# A nanobody against a Myxococcota FMN reductase-like protein

An isoleucine in a surface loop marked this site on the NADPH-dependent FMN reductase-like domain-containing protein from Myxococcota. Side chains from the starting nanobody's framework, CDR2 and CDR3 converged on it.

Target sequence: MRVLAIAGSLRATSSNAALLRAASRVAPAGTELTIYDGLGGLPHFTPDLDVEPIPEPVSALRAQIGAVDALAISSPEYAHGMPGSLKNALDWLVSALEPIGKPVLLVSASPGGALHAHAQLLEVLRTMSMQVIDGGAYVFSRAQLDGEGGITAPQVVAALATGFARLAQACAAG

Starting nanobody: QVQLQESGGGLVQPGGSLRLSCAASGTTVSENVMGWYRQAPGKERELVASIGTLGYTKYAESVEGRFTISRDNVKNTLYLQMNSLKPEDTAMYYCRDFNTKSWGQGTQVTVSS

This is the structural model for those sequences.
Amino acid sequence: MRVLAIAGSLRATSSNAALLRAASRVAPAGTELTIYDGLGGLPHFTPDLDVEPIPEPVSALRAQIGAVDALAISSPEYAHGMPGSLKNALDWLVSALEPIGKPVLLVSASPGGALHAHAQLLEVLRTMSMQVIDGGAYVFSRAQLDGEGGITAPQVVAALATGFARLAQACAAG
Amino acid sequence: QVQLQESGGGLVQPGGSLRLSCAASGTTVSENVMGWYRQAPGKERELVASIGTLGYTKYAESVEGRFTISRDNVKNTLYLQMNSLKPEDTAMYYCRDFNTKSWGQGTQVTVSS
Repeated sequence: MRVLAIAGSLRATSSNAALLRAASRVAPAGTELTIYDGLGGLPHFTPDLDVEPIPEPVSALRAQIGAVDALAISSPEYAHGMPGSLKNALDWLVSALEPIGKPVLLVSASPGGALHAHAQLLEVLRTMSMQVIDGGAYVFSRAQLDGEGGITAPQVVAALATGFARLAQACAAG
Repeated sequence: QVQLQESGGGLVQPGGSLRLSCAASGTTVSENVMGWYRQAPGKERELVASIGTLGYTKYAESVEGRFTISRDNVKNTLYLQMNSLKPEDTAMYYCRDFNTKSWGQGTQVTVSS
């Protein structure tokens, strides 16, 4: 399966980006994982701009979603909510048809836990009529990364392995 | 075994209404992302309407305000109410279960004066 992975952080060194990079080690064989790098380039959502012609960065995001079999989202929690940059991307997808019925794995991970962001993200993704695979919310930080990009938190590794197996199942059903 | 069976298509005059039904077995419409697609002759199959597991609906721009997707959880049936029909709505209409990737056989809608 081809998977577009979105880290809910603008930092290249973020724990959530590291989570998604480690996912290639635990994903089923034949999984092609591409990390979306355009999050910081999206304009602020406004309904006034959600008309043709659609802003080019938004068109590119929608096209990339349309070109893959599934999404994987790894989000931190900022101020008891999802990151503003991630929510902005999702706002641009509410009117889009490309996400409809597409499988999405959600894993939320933050040093203080991520229960609030996770609950909000589940609601938003379901509002977009996505096939949501709940990968859970975890206490997680850079202290749980080894020097080779591996994750030393067994619970998170198991969640990624189970989550990607379920994602592959959802892509293969039918 | 998942089965989706559409009905309710037919010939209708412009401005008329039809209600399509999709009876499902081997799957639960209230637990899955469901939708209606259509395919006009010589065109690609296109998504017309969807309903998510929480009941949120989406519509293609060409049908918004005229079509309504709904479901009956007791009958395990998906519906498409089509009002103010236009000749451009002429197509074969298909029920889709996104979770099981199942299609129905289709029902023909023809809008002609």

All structures and effects on binding were computed from a model's assessment of the interface, and none was measured. Numbering runs sequentially along each chain, without an antibody scheme. Each design was compared with its parent sequence, the best one up to that point.

## CDR1 and CDR3 around target I100 and Q131

The mutation F98N was expected to hurt binding and was dropped. In CDR3, F98 had rested against target I100 and G101, whereas the asparagine variant could not be placed reliably. A small polar amide probably made a poor cover for this nonpolar patch.

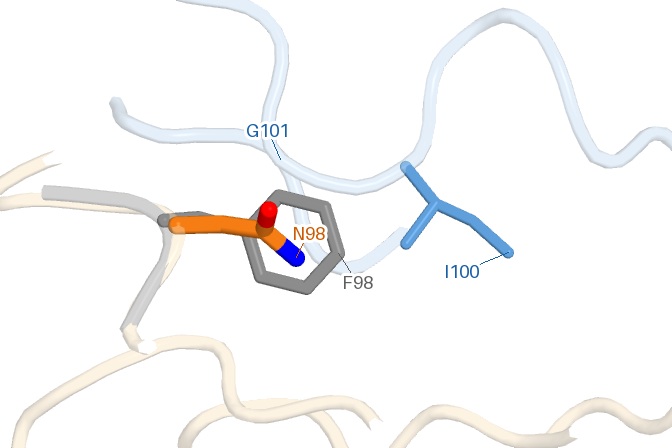
F98N beside target I100 and G101, with the old side chain gray, the new one orange and target residues blue. The close-ups each come from a single predicted structure, whose polar contacts are dashed; some don't hold up in repeat predictions, and the text doesn't count them.

V33F, in CDR1, was also expected to hurt. Valine had fitted against target G101 and S129, and with phenylalanine the binding geometry became uncertain. The rigid ring may have been too bulky for that space.

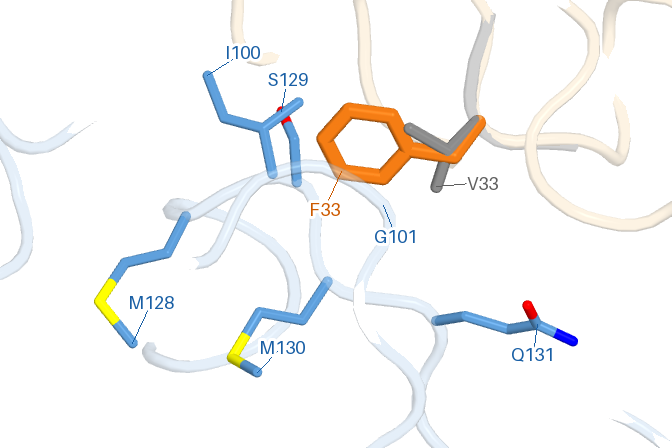
V33F laid onto the parent's pose, near target G101, S129 and M130.

For V33R/T100Y, the expectation was weaker binding. The pair replaced both that valine and CDR3's T100, whose backbone had hydrogen-bonded to the backbone of target G174. No dependable structure emerged, and neither mutation could be blamed separately.

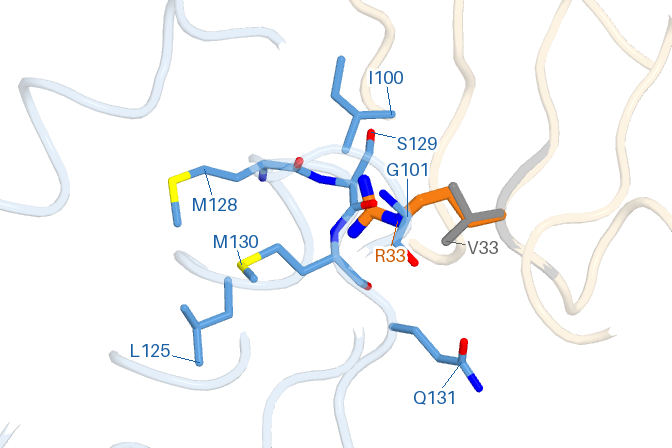
V33R superimposed on the parent's pose, with target G101, S129 and Q131.

N99K was predicted to hurt, so asparagine stayed. Binder N99 had lain against Q131 on a target strand. A longer, charged side chain may have suited that spot less well, but the variant's placement was too doubtful to show why.

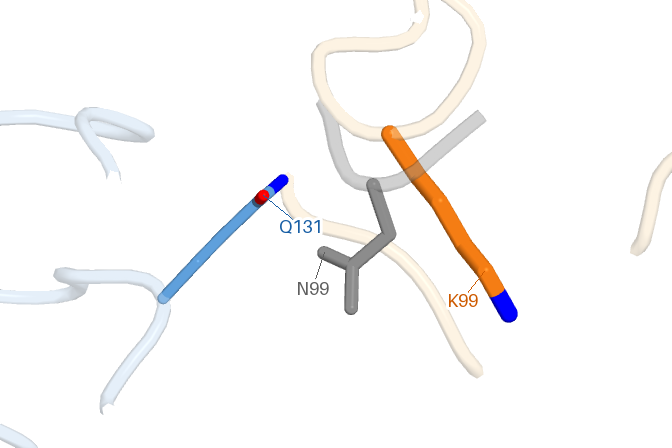
N99K next to target Q131.

## From the target's L97 and I100 to R126

With Y59F, binding was expected to stay about the same, and the parent sequence was retained. Either ring at this CDR2 position only grazed target L97, suggesting that the tyrosine hydroxyl contributed little.

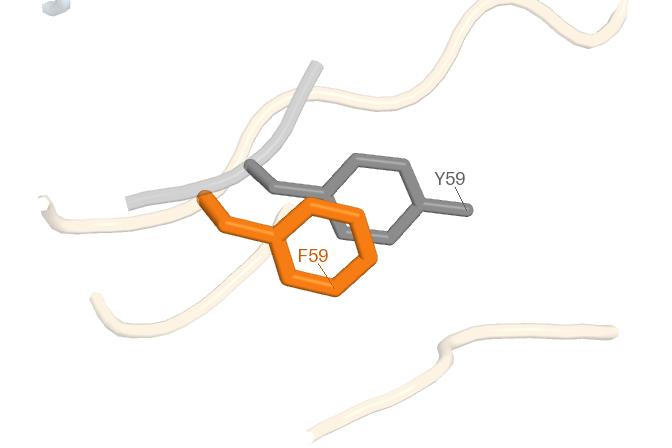
Y59F, with no target residue near enough to draw.

F98E came out as likely to hurt. It removed the ring that covered target I100 and G101 and left no trustworthy pose. Burying a carboxylate without a partner is costly, and together with F98N this suggested that the patch preferred a nonpolar side chain.

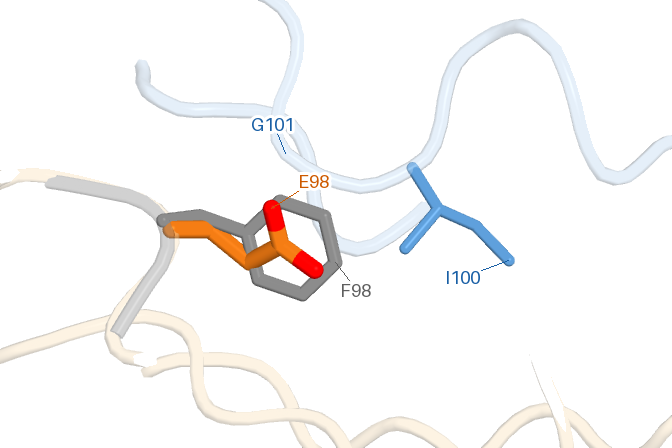
F98E laid onto the parent's pose beside target I100 and G101.

T53E/Y59N was expected to help, and it became the parent sequence. In CDR2, T53 had made no lasting contact, but E53 lay against target R126 and formed a salt bridge with it. Binder N59 gave up the tyrosine's marginal touch on target L97. Pairing a carboxylate with the arginine's positive charge was the likelier source of the gain, although neither mutation was tested alone.

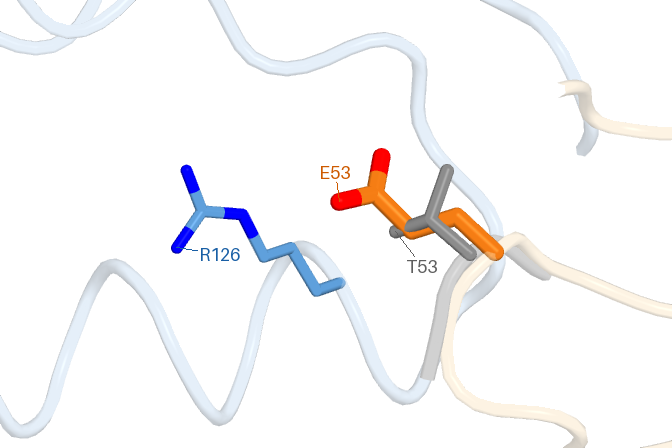
T53E beside target R126.

## CDR2 and CDR1 between target V94 and Q131

K58F/F98Q was expected to hurt badly. Binder K58 had hydrogen-bonded to the backbone of target V94 and A96 while touching S95, L97 and I100. A phenylalanine side chain cannot donate such bonds, and glutamine removed the binder's ring from target I100 and G101. Either loss could have mattered, and the complex was not modelled convincingly.

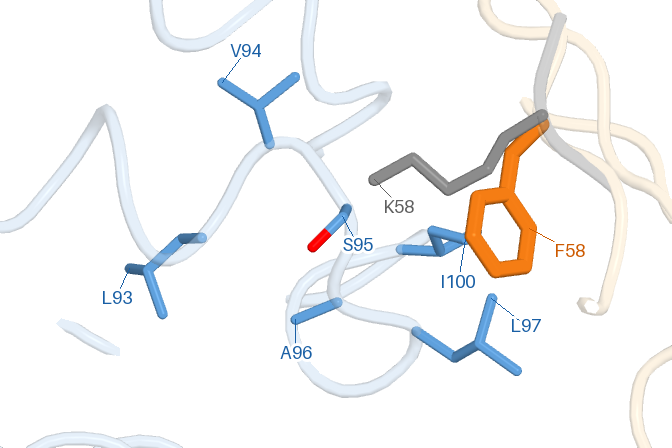
K58F overlaid on the parent's pose, near target V94, A96, L97 and I100.

A large loss of binding was predicted for S50T/G52R. Binder S50 had touched target I100, and the backbone of binder G52 had hydrogen-bonded to target S129. Both mutations added bulk where CDR2 approached the target closely, which may explain why the variant found no clear position.

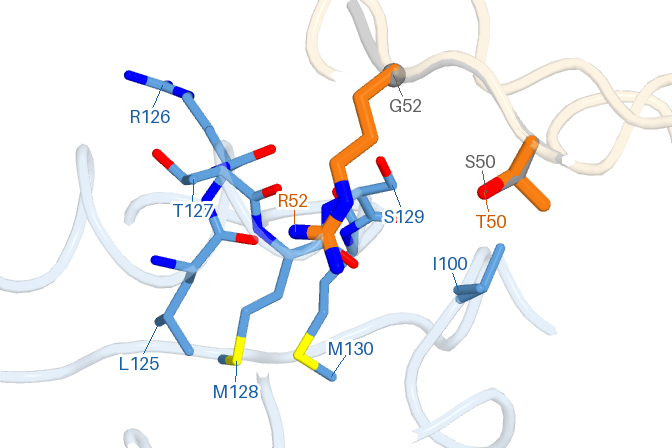
S50T/G52R laid onto the parent's pose, with target I100, R126 and S129.

V33N/F98L was expected to hurt and was set aside. Binder N33 still met target S129 and added a hydrogen bond to the M130 backbone, but lost G101. Binder L98 kept target G101 and lost I100, while binder K101 shifted from target C171 to G174. The new hydrogen bond apparently did not repay the lost packing, though the two mutations' shares were unresolved.

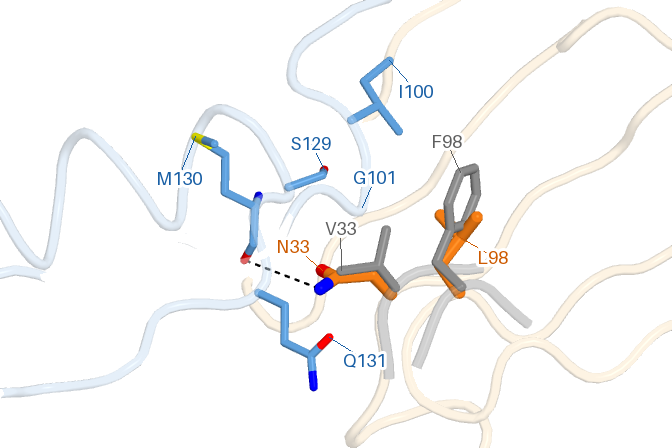
V33N/F98L among target I100, G101, S129 and M130.

V33I was expected to help and was carried forward. Isoleucine preserved valine's contacts with target G101 and S129 and also reached M130 and Q131, although binder G52 lost its hydrogen bond to target S129. One extra carbon on a branched aliphatic side chain seemed to fill space that phenylalanine had been unable to use.

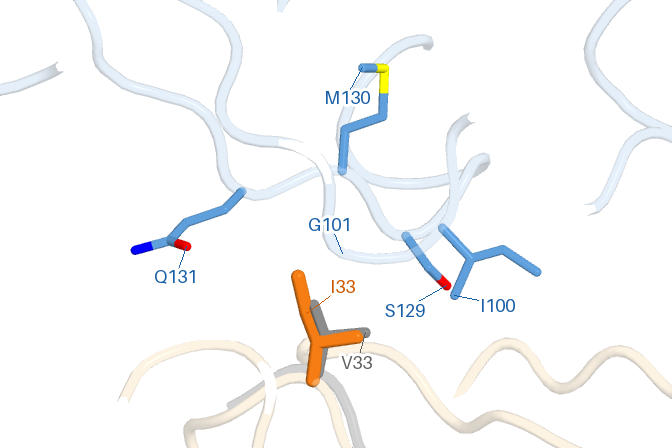
V33I against target G101, S129, M130 and Q131.

## The target's R126 to S129 stretch and its C-terminus

The prediction for Y56L was that it would hurt. Both tyrosine and leucine at this CDR2 position leaned on target T127, so the contacts did not explain the difference. Tyrosine was kept.

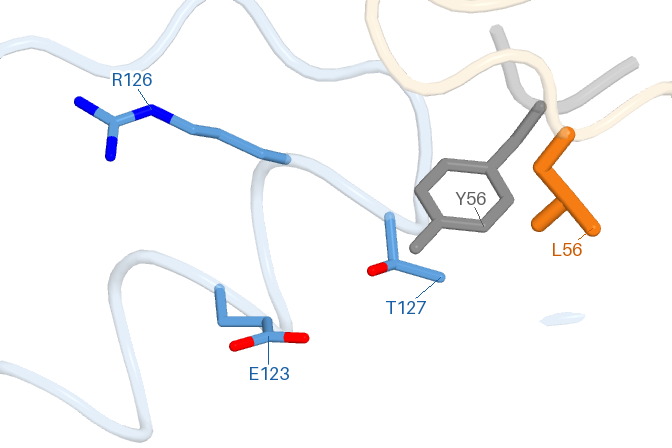
Y56L near target E123, R126 and T127.

G52H was expected to hurt severely. The binder's glycine had only brushed target S129 in this parent sequence, yet histidine left the complex without a reliable arrangement. A residue with little contact can still matter, here perhaps by leaving room or permitting a particular backbone shape.

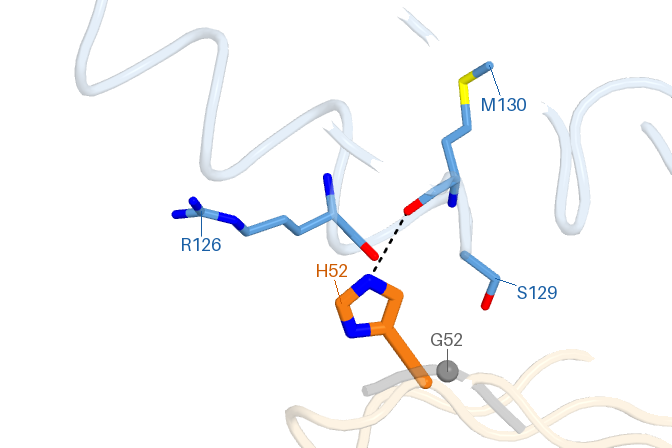
G52H with target R126, S129 and M130.

Much weaker binding was expected from E53L/K101W. Leucine could not preserve binder E53's salt bridge to target R126, and tryptophan put a large ring where binder K101 had met target C171 and A173. The resulting pose was uncertain, and the damage could not be assigned to one mutation.

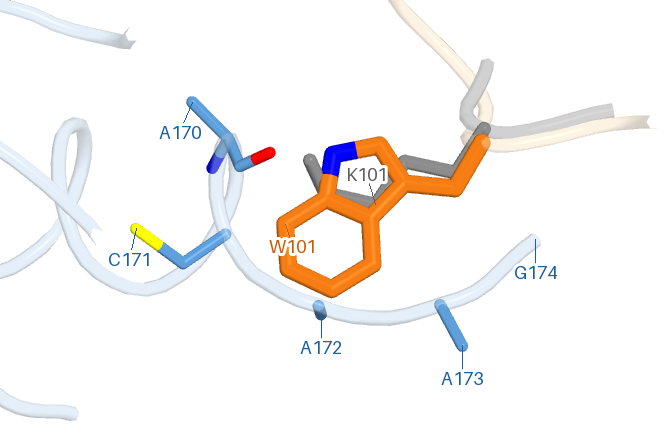
K101W superimposed on the parent's pose, along target A170 to G174.

G52Y, too, was predicted to hurt greatly. Glycine's light touch on target S129 gave way to a complex that could not be placed with confidence. Alongside histidine, and arginine in its paired design, this implied that binder position 52 could not accommodate a large side chain.

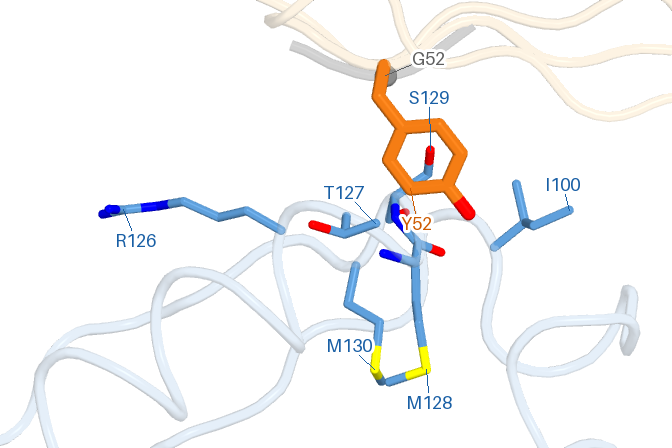
G52Y laid onto the parent's pose, near target I100, R126 and S129.

## CDR2 beside target V94 and S129

K58N was expected to help, and it joined the parent sequence. Asparagine retained lysine's hydrogen bond to the target V94 backbone and its contact with I100, while letting go of L97. Elsewhere, binder G52 regained its backbone hydrogen bond to target S129, and binder F98 made one to target Q131. The shorter donor may have let the nanobody settle more snugly, even though binder E61 now sat near the like-charged target E52.

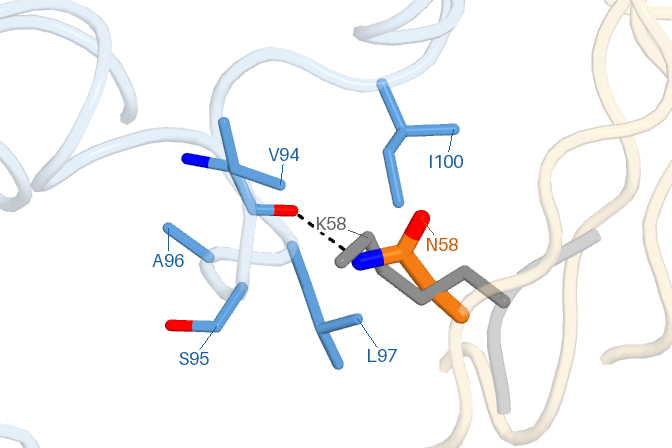
K58N beside target V94, L97 and I100.

I51S was expected to hurt a great deal and was not kept. Either residue at this binder position hardly reached target S129, but binder E53 stopped packing against target R126. The isoleucine may have supported CDR2 from within, though the contacts alone did not account for so large an effect.

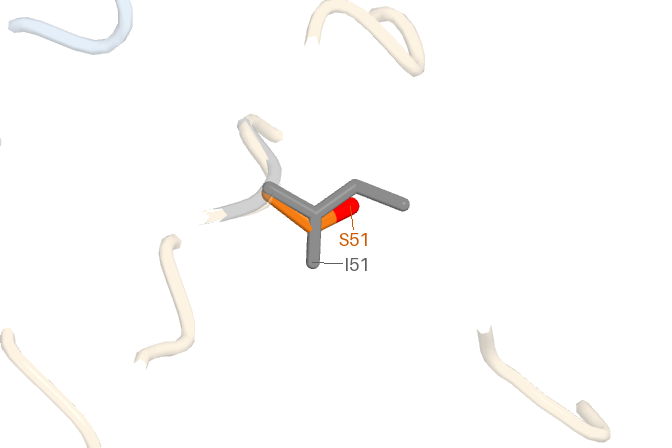
I51S, with no target residue close enough to show.

## The whole interface

The best design was V33I/T53E/K58N/Y59N. It was predicted to bind far better than the starting nanobody, with moderate confidence in its modelled interface.

Final sequence: QVQLQESGGGLVQPGGSLRLSCAASGTTVSENIMGWYRQAPGKERELVASIGELGYTNNAESVEGRFTISRDNVKNTLYLQMNSLKPEDTAMYYCRDFNTKSWGQGTQVTVSS

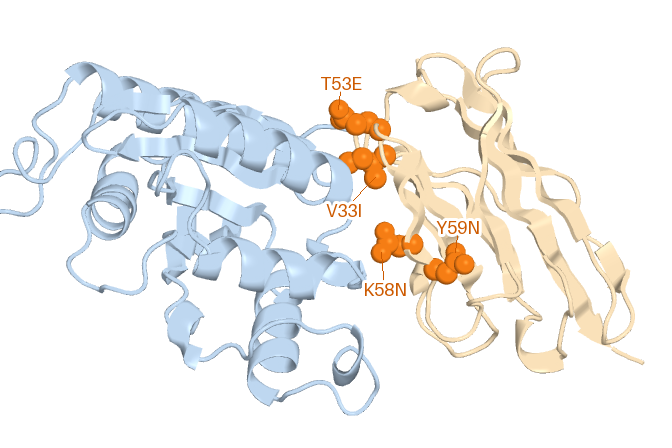
The final complex, with the target pale blue, the binder pale orange and side chains that differ from the start as orange spheres.

The predictions favored nonpolar cover for the target's I100 and G101: phenylalanine at binder position 98, and isoleucine at 33 extending toward target M130 and Q131. In CDR2 they favored glycine at 52, isoleucine at 51, tyrosine over leucine at 56, and a short hydrogen-bond donor at 58 facing the target V94 backbone. Glutamate at binder position 53, opposite target R126, was also favored, though only paired mutations supported it.

On the same computed evidence, the binder changes to avoid were large side chains at 52, serine at 51, polar or charged replacements at 98, phenylalanine at 33 and lysine at 99.